# Substitutions in a nanobody against a Parcubacteria endonuclease

The target is an endonuclease from the Parcubacteria group.

Target sequence: MAVIGGKATSPKAARGVSGIRKDIDDETCFYSRWEANIARVFNFERIAWVHQPQRFSLGSHTYTPDFFLPDRGVYVEVKNYWNAYSLERDTKFRALYPNIPLRVISKKEYMKLQSLYAKDIKNWEYINSDWPESV

Starting nanobody, numbered sequentially along the chain: QVQLQESGGGLVQPGGSLRLSCAASGLTFRPTQMSWYRQAPGKERELVATTNKDYDVDQYADSVKGRFTISRDNAKNTVSLQMNSLKPEDTAVYYCNLEATSGIDYARYWGQGTQVTVSS

Predicted complex (target, then binder):
Amino acid sequence: MAVIGGKATSPKAARGVSGIRKDIDDETCFYSRWEANIARVFNFERIAWVHQPQRFSLGSHTYTPDFFLPDRGVYVEVKNYWNAYSLERDTKFRALYPNIPLRVISKKEYMKLQSLYAKDIKNWEYINSDWPESV
Amino acid sequence: QVQLQESGGGLVQPGGSLRLSCAASGLTFRPTQMSWYRQAPGKERELVATTNKDYDVDQYADSVKGRFTISRDNAKNTVSLQMNSLKPEDTAVYYCNLEATSGIDYARYWGQGTQVTVSS
Repeated sequence: MAVIGGKATSPKAARGVSGIRKDIDDETCFYSRWEANIARVFNFERIAWVHQPQRFSLGSHTYTPDFFLPDRGVYVEVKNYWNAYSLERDTKFRALYPNIPLRVISKKEYMKLQSLYAKDIKNWEYINSDWPESV
Repeated sequence: QVQLQESGGGLVQPGGSLRLSCAASGLTFRPTQMSWYRQAPGKERELVATTNKDYDVDQYADSVKGRFTISRDNAKNTVSLQMNSLKPEDTAVYYCNLEATSGIDYARYWGQGTQVTVSS
């Protein structure tokens, strides 16, 4: 008998940040609640998306944006904070690929999107809710 | 519709200075990121500098660090580039680029460019 851990849509999967969310689609494994919620916004607005669409070379390192929106021609990165590494990566990407649009959804912009959409999206995942660990 | 108008280009001697400006009009989306790019004849367009309202520091290409300074005026939707210690290698058409959002919608705009010539 093979035992597979719970899916992201179960109460136990909601304790972790990583996993599949069946309300979004059947196969995509999201790495964070913020990524999942942004995909929910895309679905709510009927915007087509591809998760982790392409690896880009940055010389000695690579970079994979979180999404590509094929009907809009734009890559999307969901970024909750900046450090020296992530800022340098962003700068290198823009320098090497000046004609490729990359939208970065920062913490401020994410919170605005949450205020706009969360009440209308049934399965919205709040950072500080729903998991018993915060008893 | 949305228009980006660069100004401040021109001819300058090596070691000189110029200040470029880019004013946006017709915006209905909220500007988030403003950048300067440049393209020399026969070369690909390259990043010069970027400013983003959510970042604590501005971004610069290595070739211009310490010589160029990007700044923005959010009330006027204007971005500027102060270019000091200009070199012949800085000769290019300089393009303003603006990213703007409205909720989940995103738009990216280019200006028509302004010529900067640094002659020896």

All structures and binding effects here are computed estimates that only experiments could confirm.

## Round 1

In the binder's CDR3 loop, Ile104 nestles against target Val41, Phe42, Glu45, Ile47 and Leu113, while Arg108 touches target Pro101 and hydrogen-bonds to the Pro98 backbone. What do valine in place of Ile104 and tyrosine in place of Arg108 do to predicted affinity?

They lower it sharply, so the starting design remains the template. Tyrosine keeps arginine's contacts, but valine loses target Val41, Phe42 and Leu113 while picking up Tyr117. The shorter side chain probably underfills this hydrophobic patch.

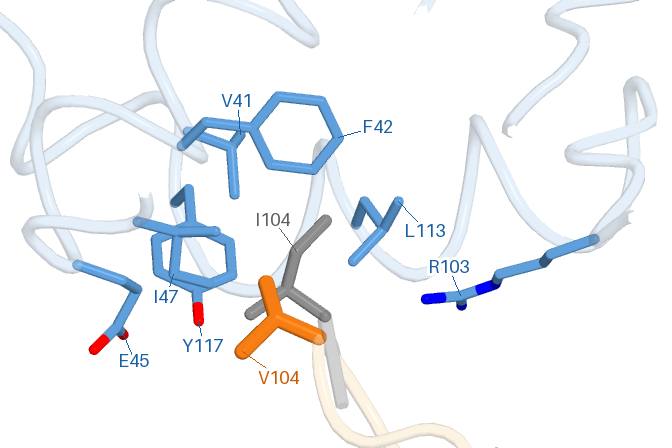
Valine in place of Ile104 near target Val41, Phe42 and Ile47, with the old side chain gray, the new orange and target residues blue. Throughout, dashed lines are the polar contacts of just the one model drawn; the text follows the consensus of the predictions, so the two can differ.

## Round 2

Binder Gln59 hydrogen-bonds to target Asp90 and Thr91, and binder Tyr106 rests on target Val74 and Arg103. Assume lysine in place of Gln59 and aspartate in place of Tyr106. Is binding predicted to drop?

Yes, steeply. No reliable bound structure emerges, so contacts cannot show which substitution is responsible.

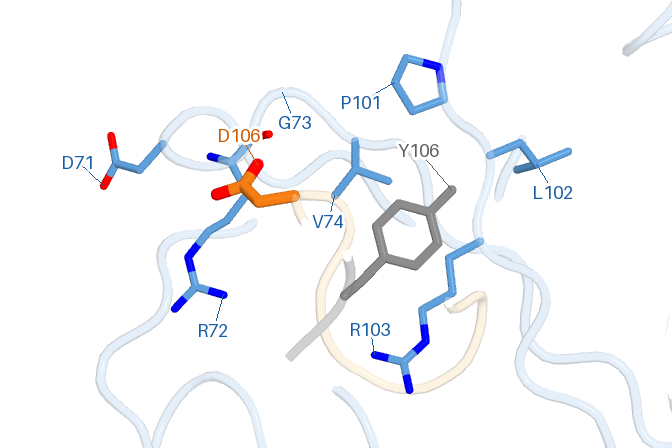
Aspartate in place of Tyr106, overlaid on the template's pose near target Val74 and Arg103.

## Round 3

Binder Val57, in CDR2, touches target Leu87, and binder Tyr106 covers target Val74 and Arg103. Is tyrosine in place of Val57, with glutamine in place of Tyr106, an upgrade?

No, it is a large predicted downgrade. The new tyrosine still meets target Leu87, but glutamine loses target Val74, and binder Glu99 loses its salt bridge to target Arg94. Removing the ring may unsettle CDR3.

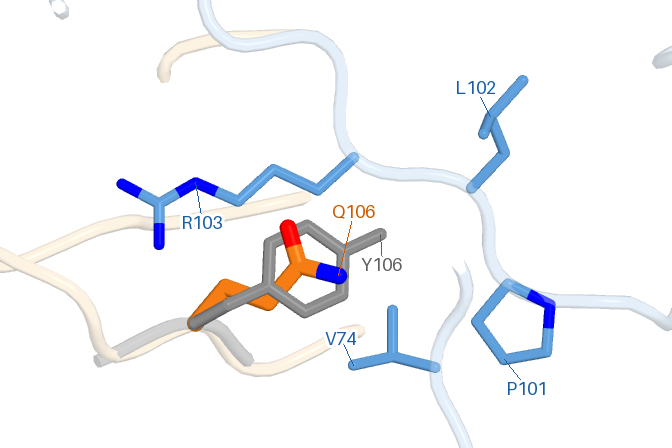
Glutamine in place of Tyr106 beside target Val74 and Arg103.

## Round 4

Binder Gly103 makes a backbone hydrogen bond with target Arg103, and binder Asp105 forms a salt bridge with target Arg72. With valine in place of Gly103 and histidine in place of Asp105, is modelled binding tighter, looser or the same?

Much looser. The binder cannot be placed with confidence. Histidine removes a negative charge and valine restricts the backbone, either of which could be responsible.

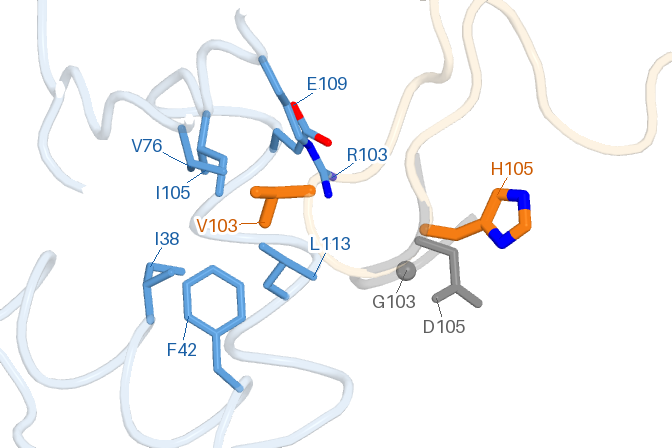
Valine in place of Gly103 and histidine in place of Asp105, overlaid on the template's pose near target Phe42 and Arg103.

## Round 5

Binder Ile104 fills the patch around target Phe42, and binder Tyr106 lies against target Val74 and Arg103. What do leucine in place of Ile104 and arginine in place of Tyr106 do to expected affinity?

They reduce it greatly, leaving the binding geometry uncertain. Leucine branches differently, and arginine may be repelled by target Arg103, but their effects cannot be separated.

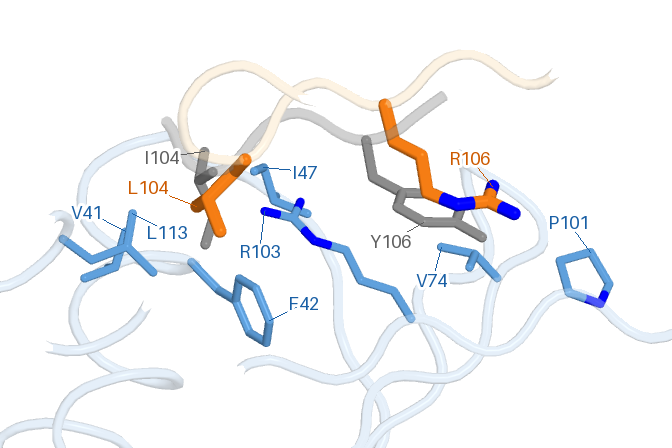
Leucine in place of Ile104 and arginine in place of Tyr106 near target Phe42, Val74 and Arg103.

## Round 6

Binder Ile104 occupies the hydrophobic patch, and its neighbor Asp105 pairs with target Arg72. Assume leucine in place of Ile104 and proline in place of Asp105. Is binding predicted to drop?

Yes, by a wide margin, and no dependable pose is found. Proline removes both a charge and a backbone NH, which could disrupt the loop whatever leucine contributes.

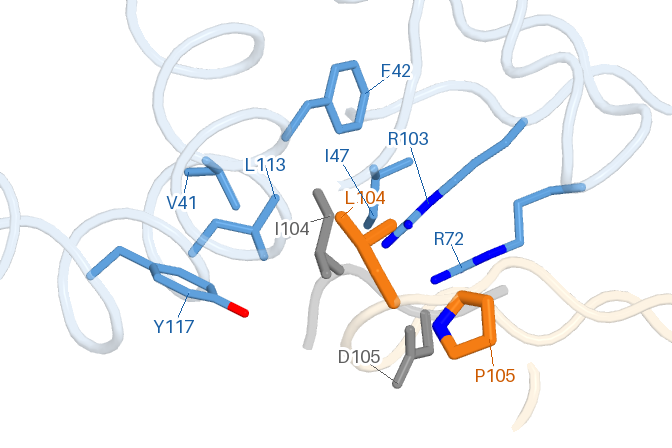
Leucine in place of Ile104 and proline in place of Asp105, overlaid on the template's pose near target Phe42 and Arg72.

## Round 7

Binder Tyr106 contacts target Val74 and Arg103, while binder Arg108 contacts target Pro98 and Pro101. Is phenylalanine in place of Tyr106, with leucine in place of Arg108, an upgrade?

No, a major downgrade is predicted. Both new residues preserve the packing, and only the hydrogen bond to target Pro98 disappears. The contacts do not explain so large a decline.

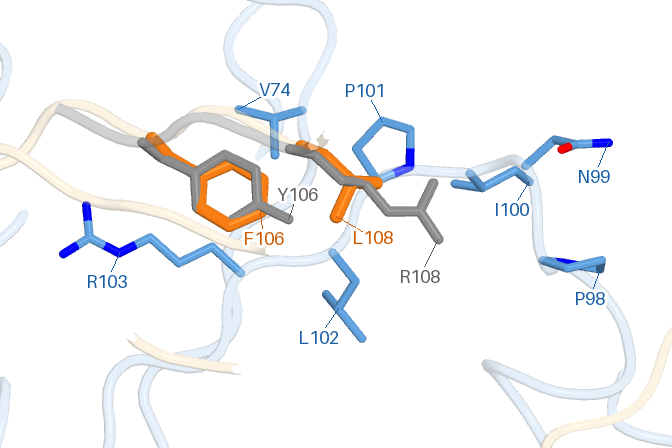
Phenylalanine in place of Tyr106 and leucine in place of Arg108 near target Val74, Pro98 and Pro101.

## Round 8

Binder Val57 meets target Leu87, and binder Ile104 reaches target Val41, Phe42 and Leu113. With alanine in place of Val57 and lysine in place of Ile104, is computed binding tighter, looser or the same?

Far looser. Alanine only grazes target Leu87. Lysine loses all three of those hydrophobic partners and sits near target Arg72, so poorer packing and charge repulsion probably combine.

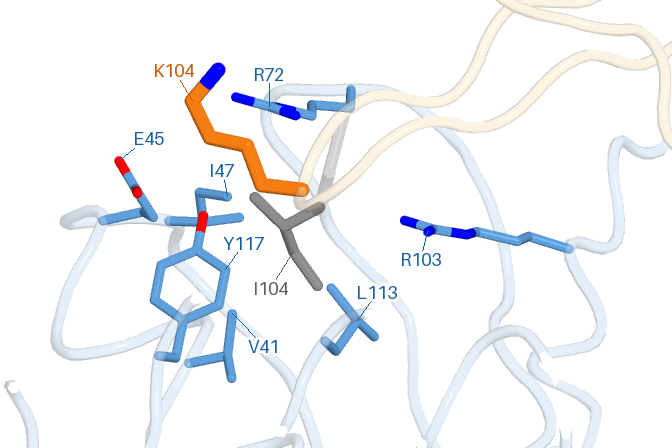
Lysine in place of Ile104 near target Glu45, Ile47 and Arg72.

## Round 9

Binder Glu99 forms a salt bridge with target Arg94, and binder Ile104 sits in the hydrophobic patch. What do tryptophan in place of Glu99 and valine in place of Ile104 do to predicted affinity?

They lower it substantially. Tryptophan gives up the salt bridge and contacts target Val74, Pro101, Leu102 and Arg103, apparently displacing binder Tyr106 from that arginine. Valine again misses target Val41, Phe42 and Leu113, a likely further cost.

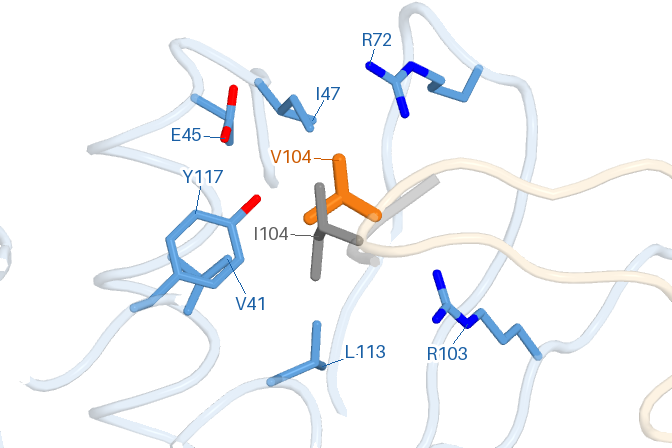
Valine in place of Ile104 near target Glu45, Ile47 and Arg72.

## Round 10

Binder Gly103 hydrogen-bonds to target Arg103, and binder Asp105 pairs with target Arg72. Assume methionine in place of Gly103 and glutamate in place of Asp105. Is binding predicted to drop?

Yes, heavily. Both interactions survive, and methionine adds contact with target Leu116. Between them, however, binder Ile104 loses target Val41, Phe42 and Leu113, suggesting that larger neighbors pull it out of position.

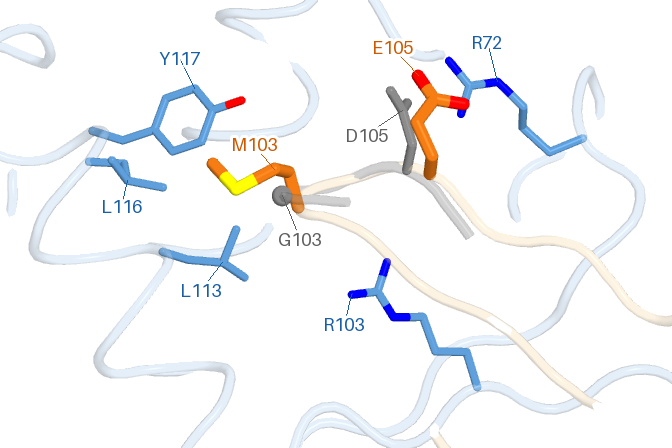
Methionine in place of Gly103 and glutamate in place of Asp105 near target Arg72, Arg103 and Leu116.

## Round 11

In CDR2, binder Asp54 hydrogen-bonds to target Ser106 and touches target Lys108, while binder Val57 meets target Leu87. Is tyrosine in place of Asp54, with isoleucine in place of Val57, an upgrade?

No, it is more of a predicted sidegrade, and the template stays. Tyrosine loses the hydrogen bond but lies against target Lys108 and Glu109, perhaps an even trade. Isoleucine keeps valine's contact.

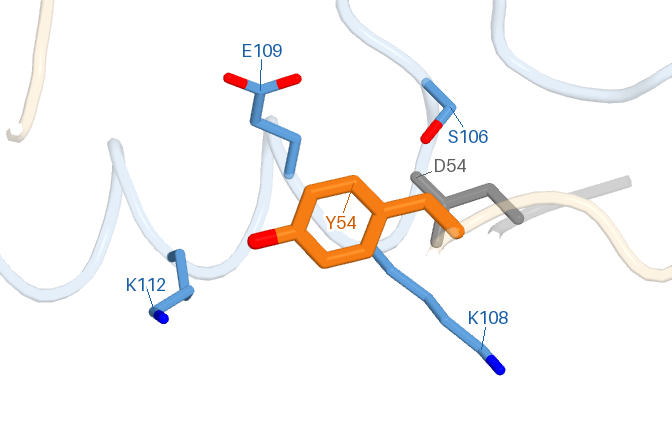
Tyrosine in place of Asp54 beside target Ser106, Lys108 and Glu109.

## Round 12

Binder Gln59 hydrogen-bonds to target Asp90 and Thr91, as binder Arg108 does to the backbone of target Pro98. With lysine in place of Gln59 and methionine in place of Arg108, is modelled binding tighter, looser or the same?

Looser. Lysine still touches target Leu87 and methionine target Pro101, but those hydrogen bonds vanish. Glutamine may suit its site because its amide can both donate and accept them.

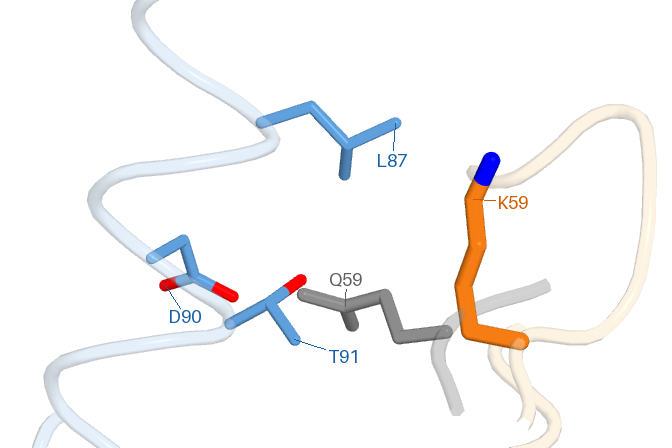
Lysine in place of Gln59 near target Leu87, Asp90 and Thr91.

## Round 13

Binder Gln33, in CDR1, only brushes target Arg94, and binder Thr101, in CDR3, leans on target Arg103. What do arginine in place of Gln33 and valine in place of Thr101 do to predicted affinity?

They raise it, and both enter the template. Arginine forms a salt bridge with target Asp90 and lies against target Arg94 despite their like charges, while valine keeps threonine's contact. The salt bridge plausibly helps, though neither substitution is tested alone.

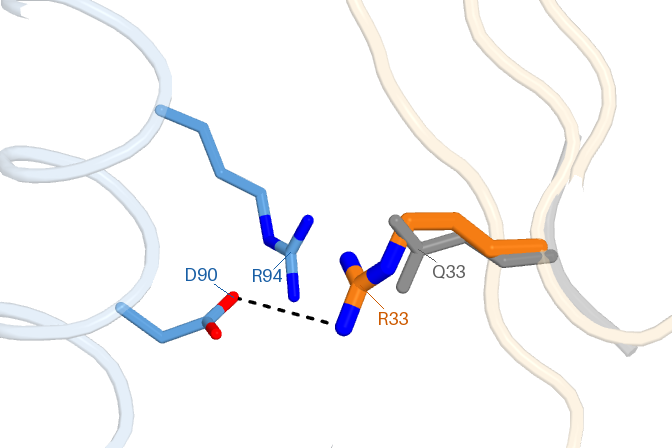
Arginine in place of Gln33 beside target Asp90 and Arg94.

## Round 14

In this template, binder Tyr55 in CDR2 touches target Trp82 and Leu87, and binder Tyr106 touches target Val74 and Arg103. Assume glycine in place of Tyr55 and phenylalanine in place of Tyr106. Is binding predicted to drop?

Yes, sharply. The binder docks differently: glycine makes no lasting contact, and phenylalanine lands on target Glu109, Lys112, Leu113 and Leu116. One or both tyrosines may help set the original orientation.

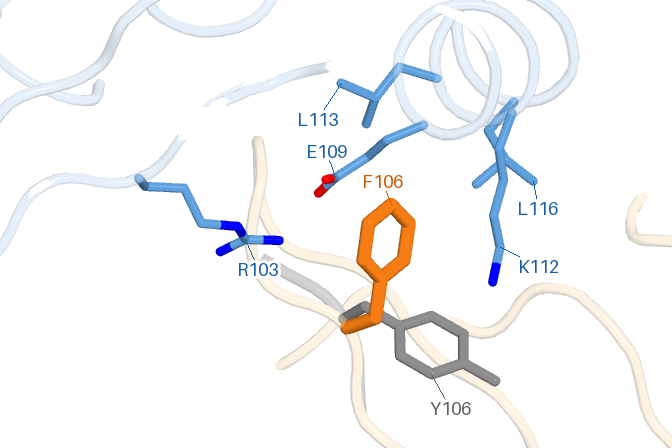
Phenylalanine in place of Tyr106 near target Lys112, Leu113 and Leu116, with the template overlaid on the new pose.

## Round 15

Binder Thr32, in CDR1, has no stable target contact, while binder Arg108 hydrogen-bonds to target Pro98 and touches target Pro101. Is isoleucine in place of Thr32, with tryptophan in place of Arg108, an upgrade?

Yes, a predicted upgrade, and both join the template. Tryptophan spreads across target Asn99, Ile100 and Pro101, which may outweigh the lost hydrogen bond. Isoleucine skims target Glu109, and binder Arg30 gains packing against target Lys112, so either substitution could contribute.

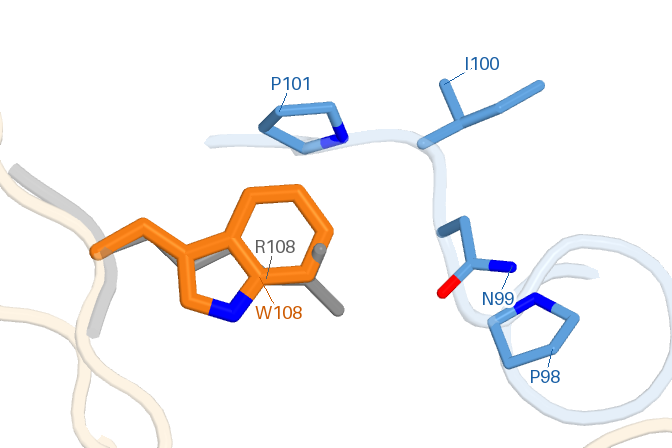
Tryptophan in place of Arg108 along target Pro98, Asn99, Ile100 and Pro101.

## Round 16

Binder Asp105 pairs with target Arg72, and binder Tyr106 now contacts target Val74, Pro101 and Arg103. With serine in place of Asp105 and arginine in place of Tyr106, is expected binding tighter, looser or the same?

Much looser, with no trustworthy pose. Removing a negative charge and adding a positive one probably suits the two target arginines poorly.

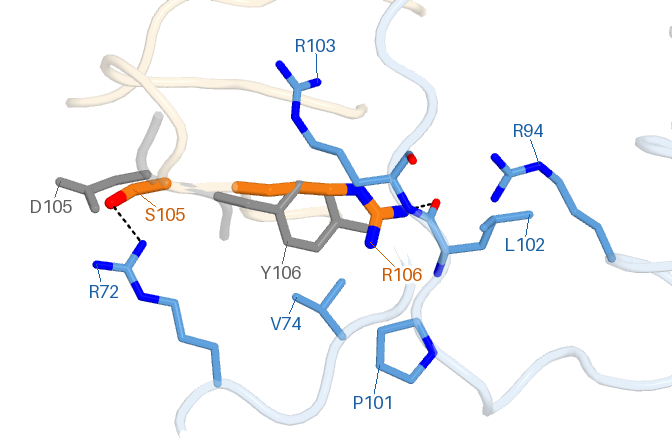
Serine in place of Asp105 and arginine in place of Tyr106 near target Arg72, Val74 and Arg103.

## Round 17

Binder Asp54 hydrogen-bonds to target Ser106 near the like-charged target Glu109, and binder Tyr55 rests on target Trp82. What do serine in place of Asp54 and glutamine in place of Tyr55 do to predicted affinity?

They leave it about unchanged, and neither is kept. Serine preserves the hydrogen bond and touches target Glu109, while glutamine both contacts and hydrogen-bonds to target Trp82. Smaller polar residues seem adequate here.

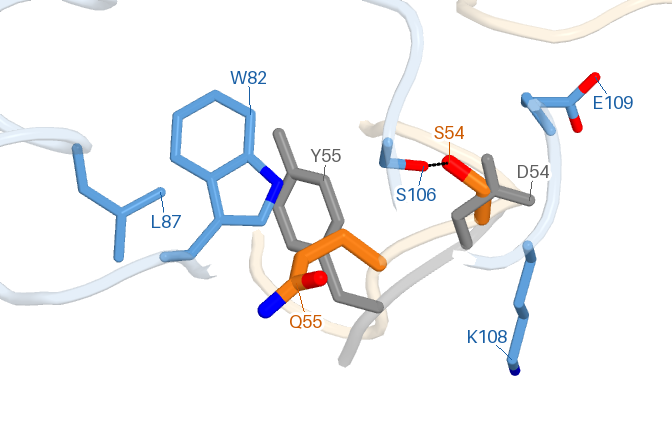
Serine in place of Asp54 and glutamine in place of Tyr55 near target Trp82, Ser106 and Glu109.

## What this target wants

The best predicted design comes from round 15 and differs from the start by Ile32, Arg33, Val101 and Trp108. Its interface is modelled with confidence.

Final sequence: QVQLQESGGGLVQPGGSLRLSCAASGLTFRPIRMSWYRQAPGKERELVATTNKDYDVDQYADSVKGRFTISRDNAKNTVSLQMNSLKPEDTAVYYCNLEAVSGIDYAWYWGQGTQVTVSS

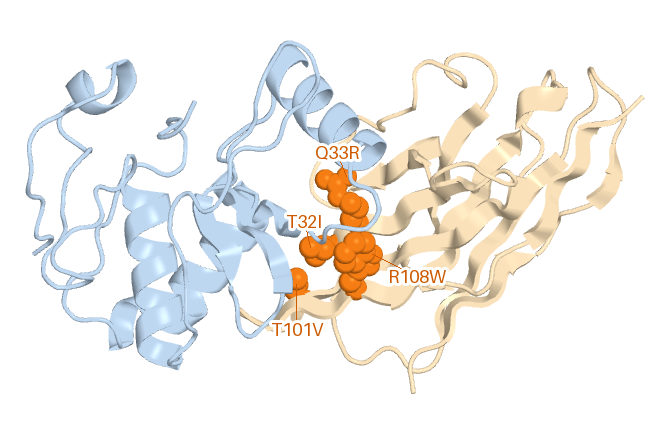
The final complex, with the target pale blue, the binder pale orange and side chains that differ from the start as orange spheres.

The predictions favor keeping the binder's CDR3 core: glycine at 103, isoleucine at 104 for the target's hydrophobic patch, aspartate at 105 facing target Arg72, and tyrosine at 106 over target Val74 and Arg103. Every variant altering this stretch fares far worse, although each carries two substitutions.

Around that core, they favor binder Gln59 and Arg33 as polar partners for target Asp90, binder Glu99 opposite target Arg94, and a broad tryptophan ring at binder position 108 along the target's Asn99 to Pro101 loop. The gains belong to pairs: binder Arg33 with Val101, and Trp108 with Ile32.

Binder positions 54, 55 and 57 appear more tolerant, though variants that strip them down to glycine or alanine do poorly. Above all, the predictions favor avoiding positive charge in the CDR3 core, larger residues flanking binder Ile104, and even conservative replacements for that isoleucine.